The target was the putative mRNA interferase YoeB from Parabacteroides: MSYELHLSDRASKERDEYKQGGSKKKLEKIALLFEELEEHPTVGTGKPEQLKHESGCWSRRIDRKNRIIYRINEDSMEVEISSIKSHYKDK

The starting binder was a nanobody, numbered here sequentially along its chain: EVQLVESGGGVVQPGGSLRLSCAASGFTFSNYGMSWVRQAPGKGPEWVSYINLMGDRTRYADSVKGRFTISRDNSKNTLYLQMNSLRPEDTALYYCAKPLRRARSGAFDLSSQGTLVTVSS

Folding the sequences together gives this model.
């Protein structure tokens, strides 16, 4: 059974920025990563990593500079995309 | 305030078709996957179909596969259900739902009025 994925307000604004900036390849990569998150949110491409500050919070790499930050709720089978323009310098 | 308004229901003969619509407001529609849920008289809610936030992945209950098609238009904040080859057992009140409570609890947030589909000869 698949996870239901949604965007936070921050991630929604960042998606609009990618669209306005003409970042088609990046949007295509994000779409493929979203498919993986819906099916298997803890395994797949982009080096899934659980974040230290805790539980249910994860990252995946879009490219060398950008990451998706997301939260998994196993009780409701939801994934919230917190950010898709995360720091490429790990700030 | 989140609002979901269903329309397009009616009375049809077996084998007929209907197209349901769900108008969404009060939230950013394109950020969420959406589902159709139906409730037949005297029964609990039954999940029918799901479409992800991008509109490129869909899922269906076995009872409707091949007959129903879910779609969405994010520019119009509207969810659709095309229902073909309707059967009497499809008779139900149909609701759209924004983010599902999973089947773990069996509960759905069905605060809207829904739209009634009656399939009868």
């Amino acid at each position: 059974m698949s996870y239901e994925l949604h965007l936070s307000d921050r991630a929604s604004k960042e998606r609009d920025e990618y669209k306005q900036g003409g970042s088609k390849k990046k949007l295509e990569k994000i779409a493929l990563l979203f498919e993986e998150l819906e099916e298997h949110p803890t395994v797949g491409t982009g080096k899934p990593e659980q974040l230290k500050h805790e539980s249910g919070c994860w990252s995946r790499r879009i490219d060398r500079k950008n990451r998706i930050i997301y939260r998994i709720n196993e009780d409701s089978m939801e994934v919230e995309i917190s950010s898709i323009k995360s720091h490429y310098k790990d700030k | 305030e989140v609002q979901l308004v269903e329309s397009g229901g009616g009375v049809v003969q077996p084998g007929g078709s209907l197209r349901l619509s769900c108008a969404a407001s009060g939230f950013t529609f394109s950020n969420y996957g959406m589902s159709w849920v139906r409730q037949a008289p005297g029964k609990g809610p039954e999940w029918v179909s799901y479409i992800n936030l991008m509109g490129d992945r869909t899922r269906y209950a076995d009872s409707v596969k091949g007959r129903f098609t879910i779609s969405r238009d994010n520019s119009k904040n509207t969810l659709y259900l095309q229902m073909n080859s309707l059967r009497p057992e499809d008779t139900a009140l149909y609701y759209c739902a924004k983010p599902l409570r999973r089947a773990r609890s069996g509960a759905f947030d069905l605060s809207s009025q829904g739209t009634l589909v009656t399939v009868s000869s």

The site combined target strand residues E4 to L7, helix residues including R15, F34 and the acidic E35, E38 and E39, and the stretch from D75 to E78. Binder N31 made a backbone-to-backbone hydrogen bond with target L7, while binder L53 and M54 met hydrophobic side chains and R57 faced the acidic helix. Every verdict on binding came from a computed assessment of a modelled interface, so neither structures nor outcomes were measured.

The variant L53N+R102E was predicted to bind far worse than the start. Binder L53 had rested against target L5 and L7, and R102 against target E4. Asparagine may have suited those leucines poorly, but the variant had no reliable pose, and neither mutation was tested alone.

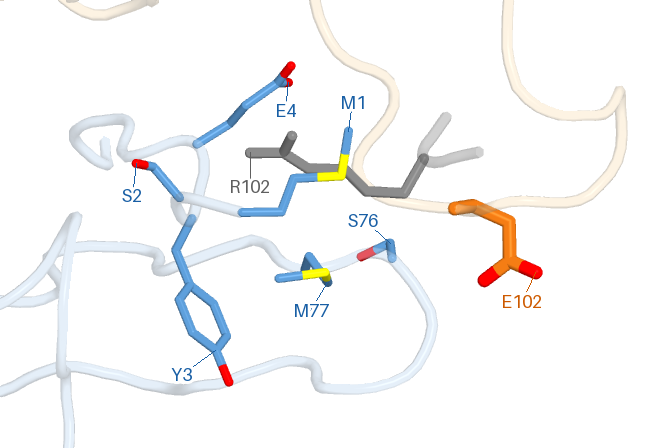
R102E near target E4 and M77, overlaid on the earlier pose, with the old side chain gray, the new one orange and target residues blue. Throughout, dashed lines are the polar contacts of just the one model drawn; some don't hold up in repeat predictions, and the text doesn't count them.

Y32H+L100E+R104F also gave a much poorer predicted binder. Binder Y32 had contacted target H6, L100 had grazed S76 and E78, and R104 had hydrogen-bonded to the D75 backbone. The new contacts were uncertain, though a glutamate near target E78 could have been repelled.

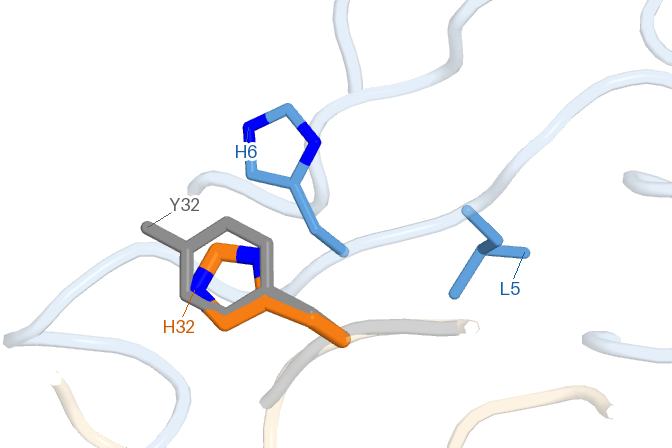
Y32H beside target L5 and H6, overlaid on the earlier pose.

With M54F+R57V+L100R, predicted binding fell sharply. Binder M54 had lain against target A31 and F34, and R57 had formed salt bridges with E38 and E39. Valine cannot pair with acids, a plausible cost, although no dependable pose emerged.

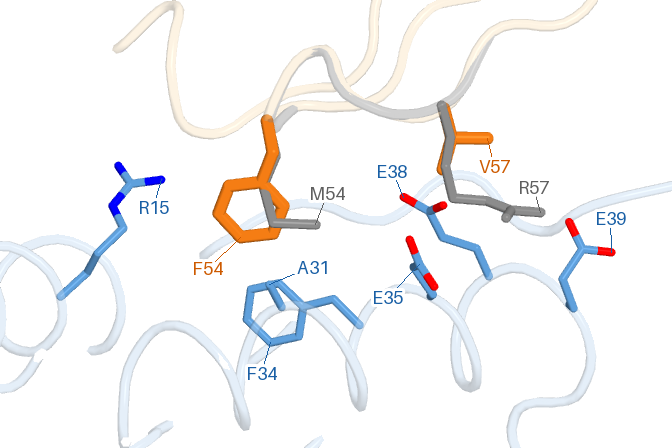
M54F+R57V near target F34, E38 and E39, overlaid on the earlier pose.

S35D+L53I+R59S was predicted to bind much worse. Binder S35 had made no lasting contact, and R59 only brushed target S2. Isoleucine's branching might have spoiled the fit against target L5 and L7, or aspartate might have disturbed the nanobody itself; the model was too uncertain to tell.

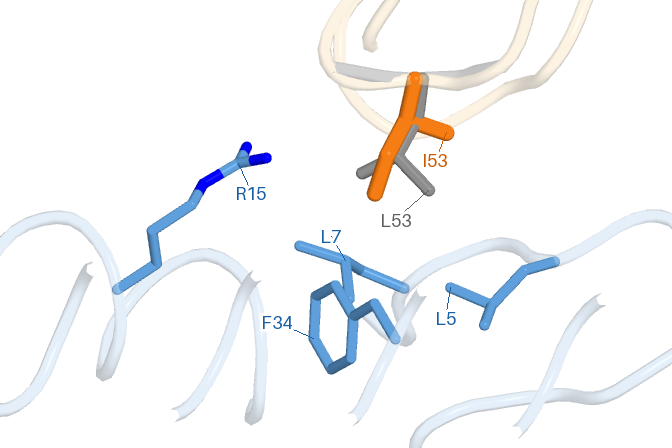
L53I beside target L5 and L7, overlaid on the earlier pose.

L100K+R104H left predicted binding about the same, and the start remained the best design so far. Neither new residue held a steady contact, so the hydrogen bond to target D75 disappeared, and binder R57 also stopped packing against target E39. These contacts apparently contributed little.

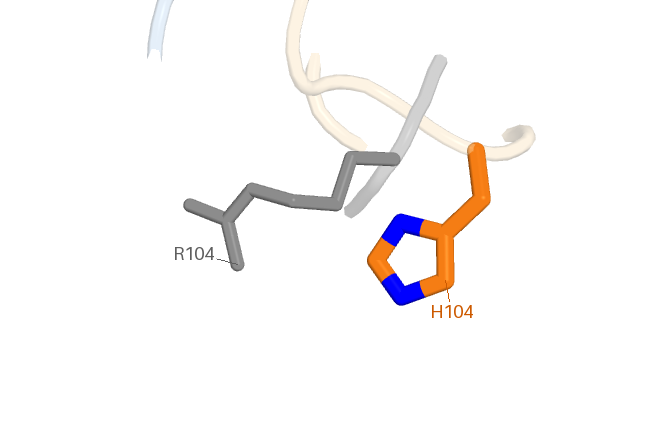
R104H, with the old binder overlaid on the new pose and no target residue close enough to draw.

Y32H+G33F+P99N was a far poorer predicted binder. Binder G33 had sat lightly against target L5, and P99 against E4 and E78. Phenylalanine may not have fitted where glycine did, and histidine may have weakened the contact with target H6, but no trustworthy pose confirmed either idea.

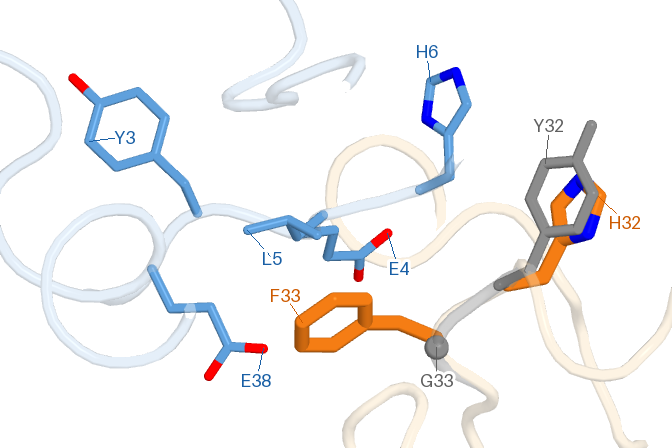
Y32H+G33F near target L5 and H6, overlaid on the earlier pose.

For S30T+R57I, the prediction was much worse binding. Binder S30 had hydrogen-bonded to target R15. Threonine retains a hydroxyl, whereas isoleucine lacks the charge that paired R57 with the acidic helix, making it the likelier cause, though the new contacts were unresolved.

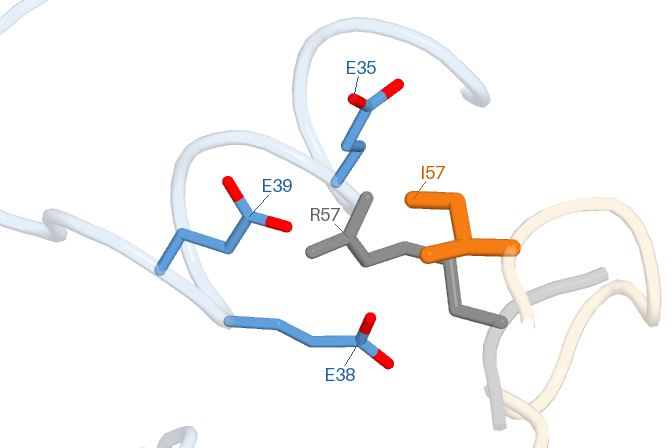
R57I facing target E35, E38 and E39.

Y50K+L53P+L100H was predicted to bind far worse and could not be placed reliably. Binder Y50 had leaned on target E4. Lysine removed that ring, while proline may have distorted the binder loop facing target L5 and L7.

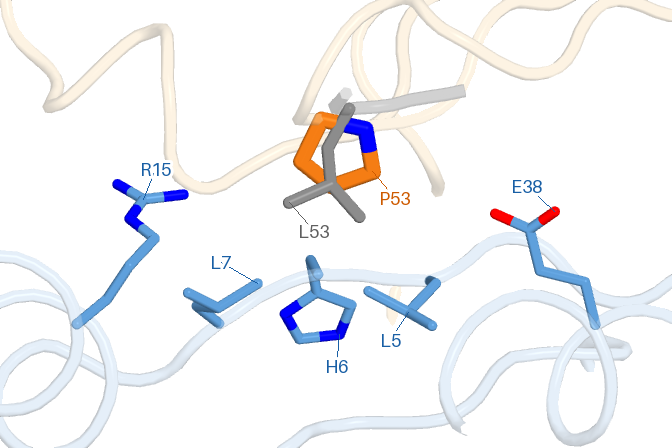
L53P near target L5, H6 and L7.

M54F+R57S+L100R made a much poorer predicted binder, again without a clear pose. Polar serine, like valine before it, could not replace the salt bridges to target E38 and E39, although the mutations shared by both variants might also have been responsible.

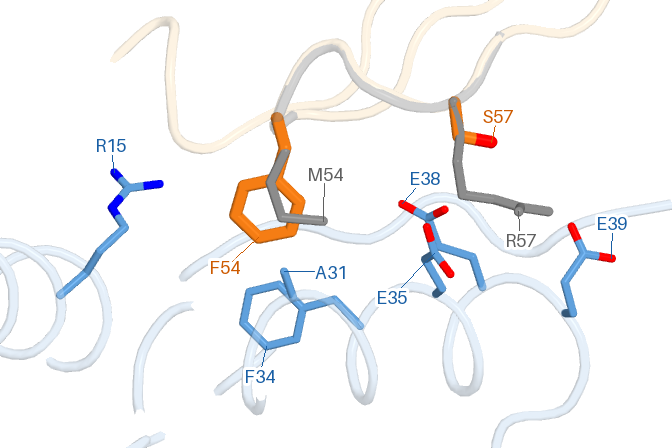
M54F+R57S near target F34, E38 and E39, overlaid on the earlier pose.

Under S30K+N52I, predicted binding dropped steeply. Binder S30 and N52 had hydrogen-bonded to target R15 and E38, respectively. The new arrangement was uncertain, but lysine would bring like charge toward R15, and isoleucine's side chain offers E38 no hydrogen bond.

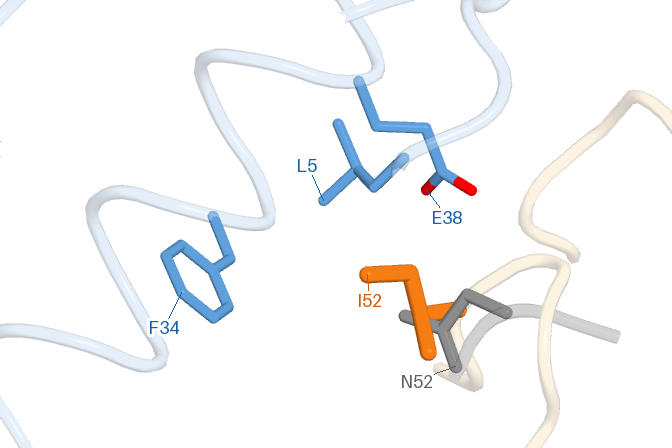
N52I near target L5, F34 and E38.

R57Y+R102Q+R104K was predicted to bind worse. The replaced arginines had met the target's acidic helix, E4 and D75, respectively. Tyrosine can pack and donate a hydrogen bond but cannot form salt bridges, a possible explanation that the unreliable pose left open.

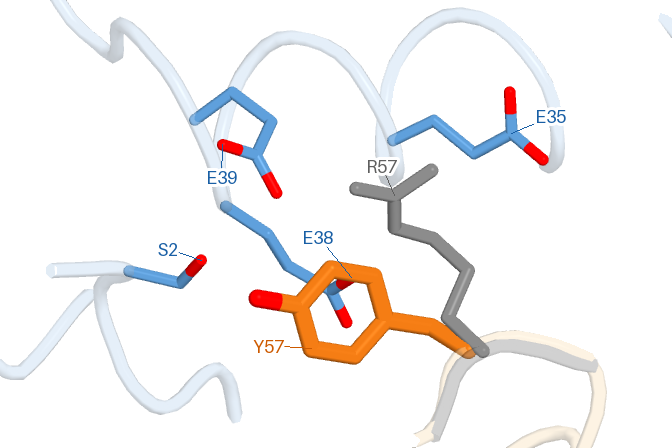
R57Y facing target E35, E38 and E39, overlaid on the earlier pose.

Y50N+N52Y yielded a far poorer predicted binder, with no settled placement. The exchange shrank the binder residue against target E4 and enlarged the one bonded to target E38, perhaps leaving a gap at one and crowding the other.

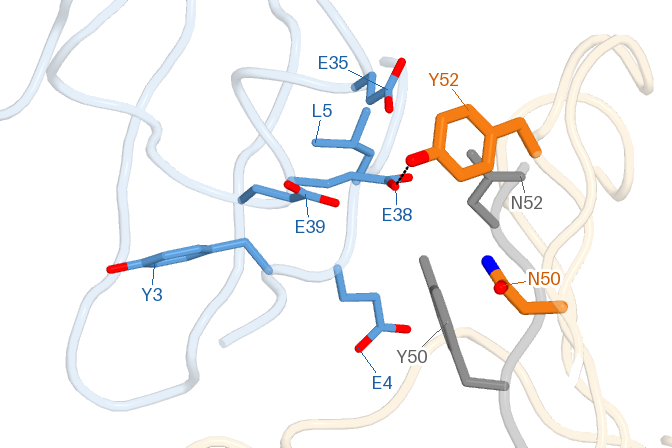
Y50N+N52Y near target E4, L5 and E38.

P99H+R102E was predicted to bind better and became the best design so far. Binder H99 grazed target E4 and H6 rather than E4 and E78, while E102 gave up arginine's contact with E4. Those changes did not explain the gain, although in this design binder L100 made a backbone hydrogen bond to E4 and R57 added a salt bridge to target E35. Tolerance of R102E here pointed to L53N as the likelier problem in the first variant.

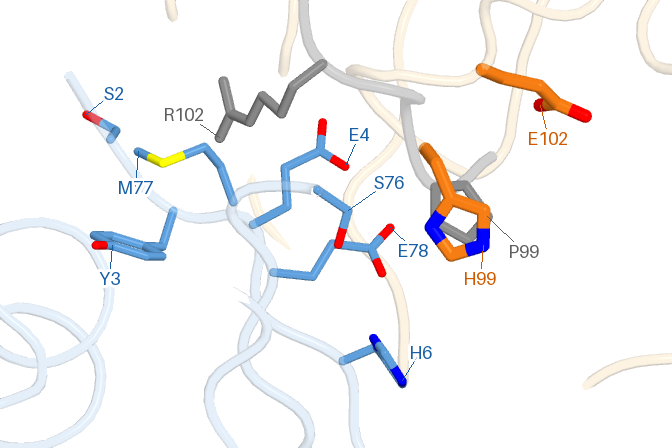
P99H+R102E near target E4, H6 and E78.

Built on that design, N31Q+Y32K+S35D was predicted to bind far worse. Binder N31 had hydrogen-bonded to target L7, S12 and R15, with Y32 against H6. Longer glutamine may have upset this network, but the mutations were not separated and the pose was unreliable.

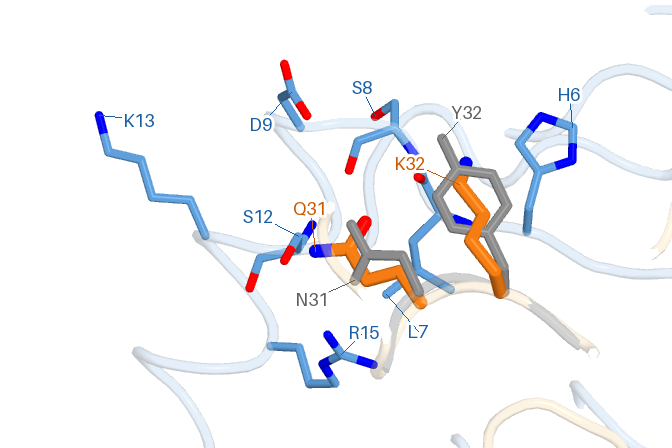
N31Q+Y32K near target H6, L7, S12 and R15, overlaid on the earlier pose.

R57K+H99P+L100R was a much poorer predicted binder whose contacts could not be assigned. Lysine kept the positive charge facing the target's glutamates, so charge alone did not suffice in this combination. Arginine's broader hydrogen-bonding group may have mattered, or the other mutations may have disturbed the backbone bond to target E4.

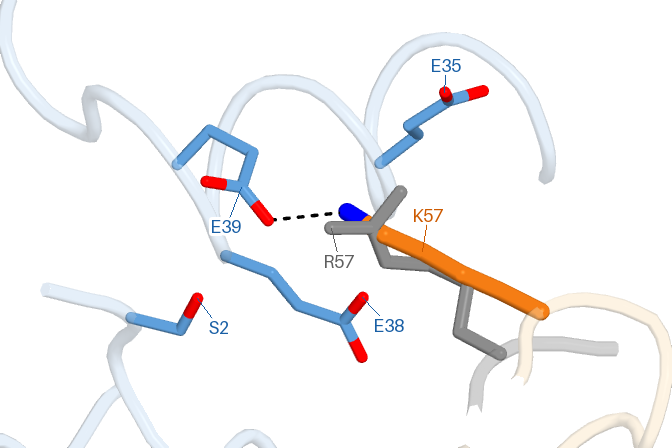
R57K facing target E35, E38 and E39.

With R57V+H99P+L100R, predicted binding was likewise far worse, and no credible pose resulted. Valine removed the charge that had engaged target E35, E38 and E39. However, L100R only ever appeared alongside a mutation of binder R57, so their effects remained entangled.

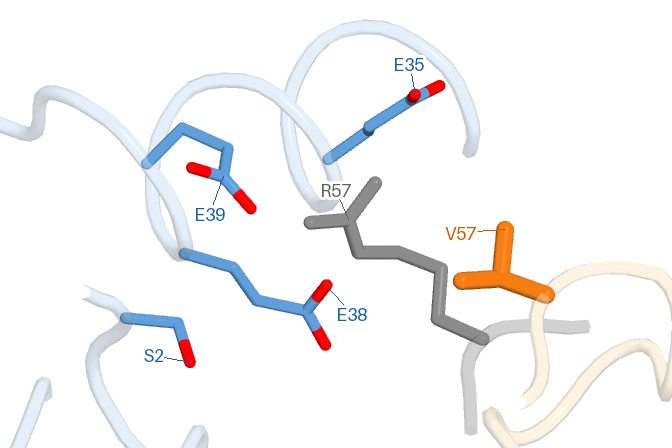
R57V facing target E35, E38 and E39.

D56S+H99P+R101H was predicted to bind far better and replaced the best design so far. Binder D56 had lacked a steady contact, whereas S56 hydrogen-bonded to target E35, plausibly also easing repulsion between acids. Binder R101 had only skimmed target E4 and S76, but H101 nestled against E4 and M77 and made a backbone hydrogen bond to E4. The restored P99 also packed against E4, while binder R57 lost its salt bridge to E35. No single mutation could be credited.

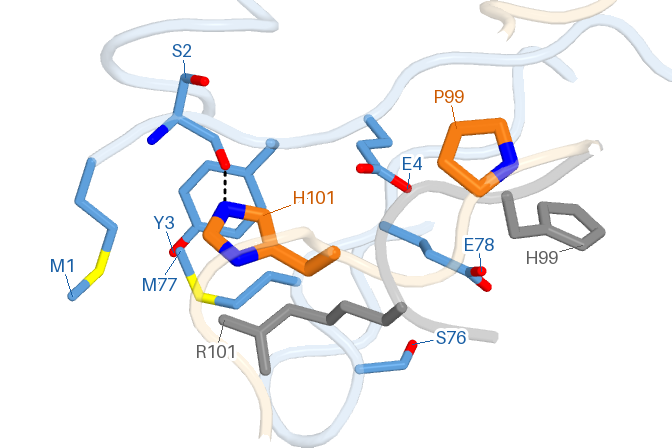
H99P+R101H near target E4, S76 and M77.

The best design overall carried D56S+R101H+R102E and was predicted to bind far better than the start, with moderate confidence in its interface, which also included a salt bridge from binder R59 to target E39.

Its sequence was: EVQLVESGGGVVQPGGSLRLSCAASGFTFSNYGMSWVRQAPGKGPEWVSYINLMGSRTRYADSVKGRFTISRDNSKNTLYLQMNSLRPEDTALYYCAKPLHEARSGAFDLSSQGTLVTVSS

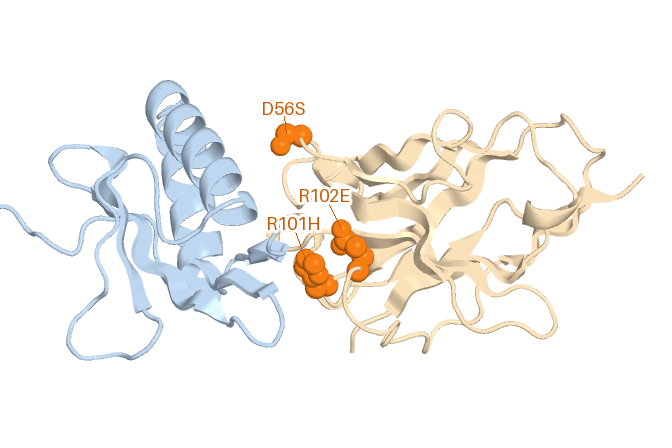
The whole final complex, with the target pale blue, the binder pale orange and side chains that differ from the start as orange spheres.

The predictions favored a binder that met the target's acidic helix with hydrogen-bond donors and positive charge: asparagine at 52, serine at 56, and arginines at 57 and 59. They favored keeping the compact polar S30 and N31 toward target R15 and its neighbors, aromatic Y32 and Y50 against target H6 and E4, and hydrophobic L53 and M54 against target L5, A31 and F34. Near target E4 and M77, the preferred binder combination was P99 and H101, with E102 making no steady contact, while L100 and R104 tolerated at least lysine and histidine. The changes to avoid, all inferred from combined mutations, were replacing binder R57, even with lysine, reshaping L53, disturbing positions 30 to 33, and putting bulky or hydrophobic side chains at 52.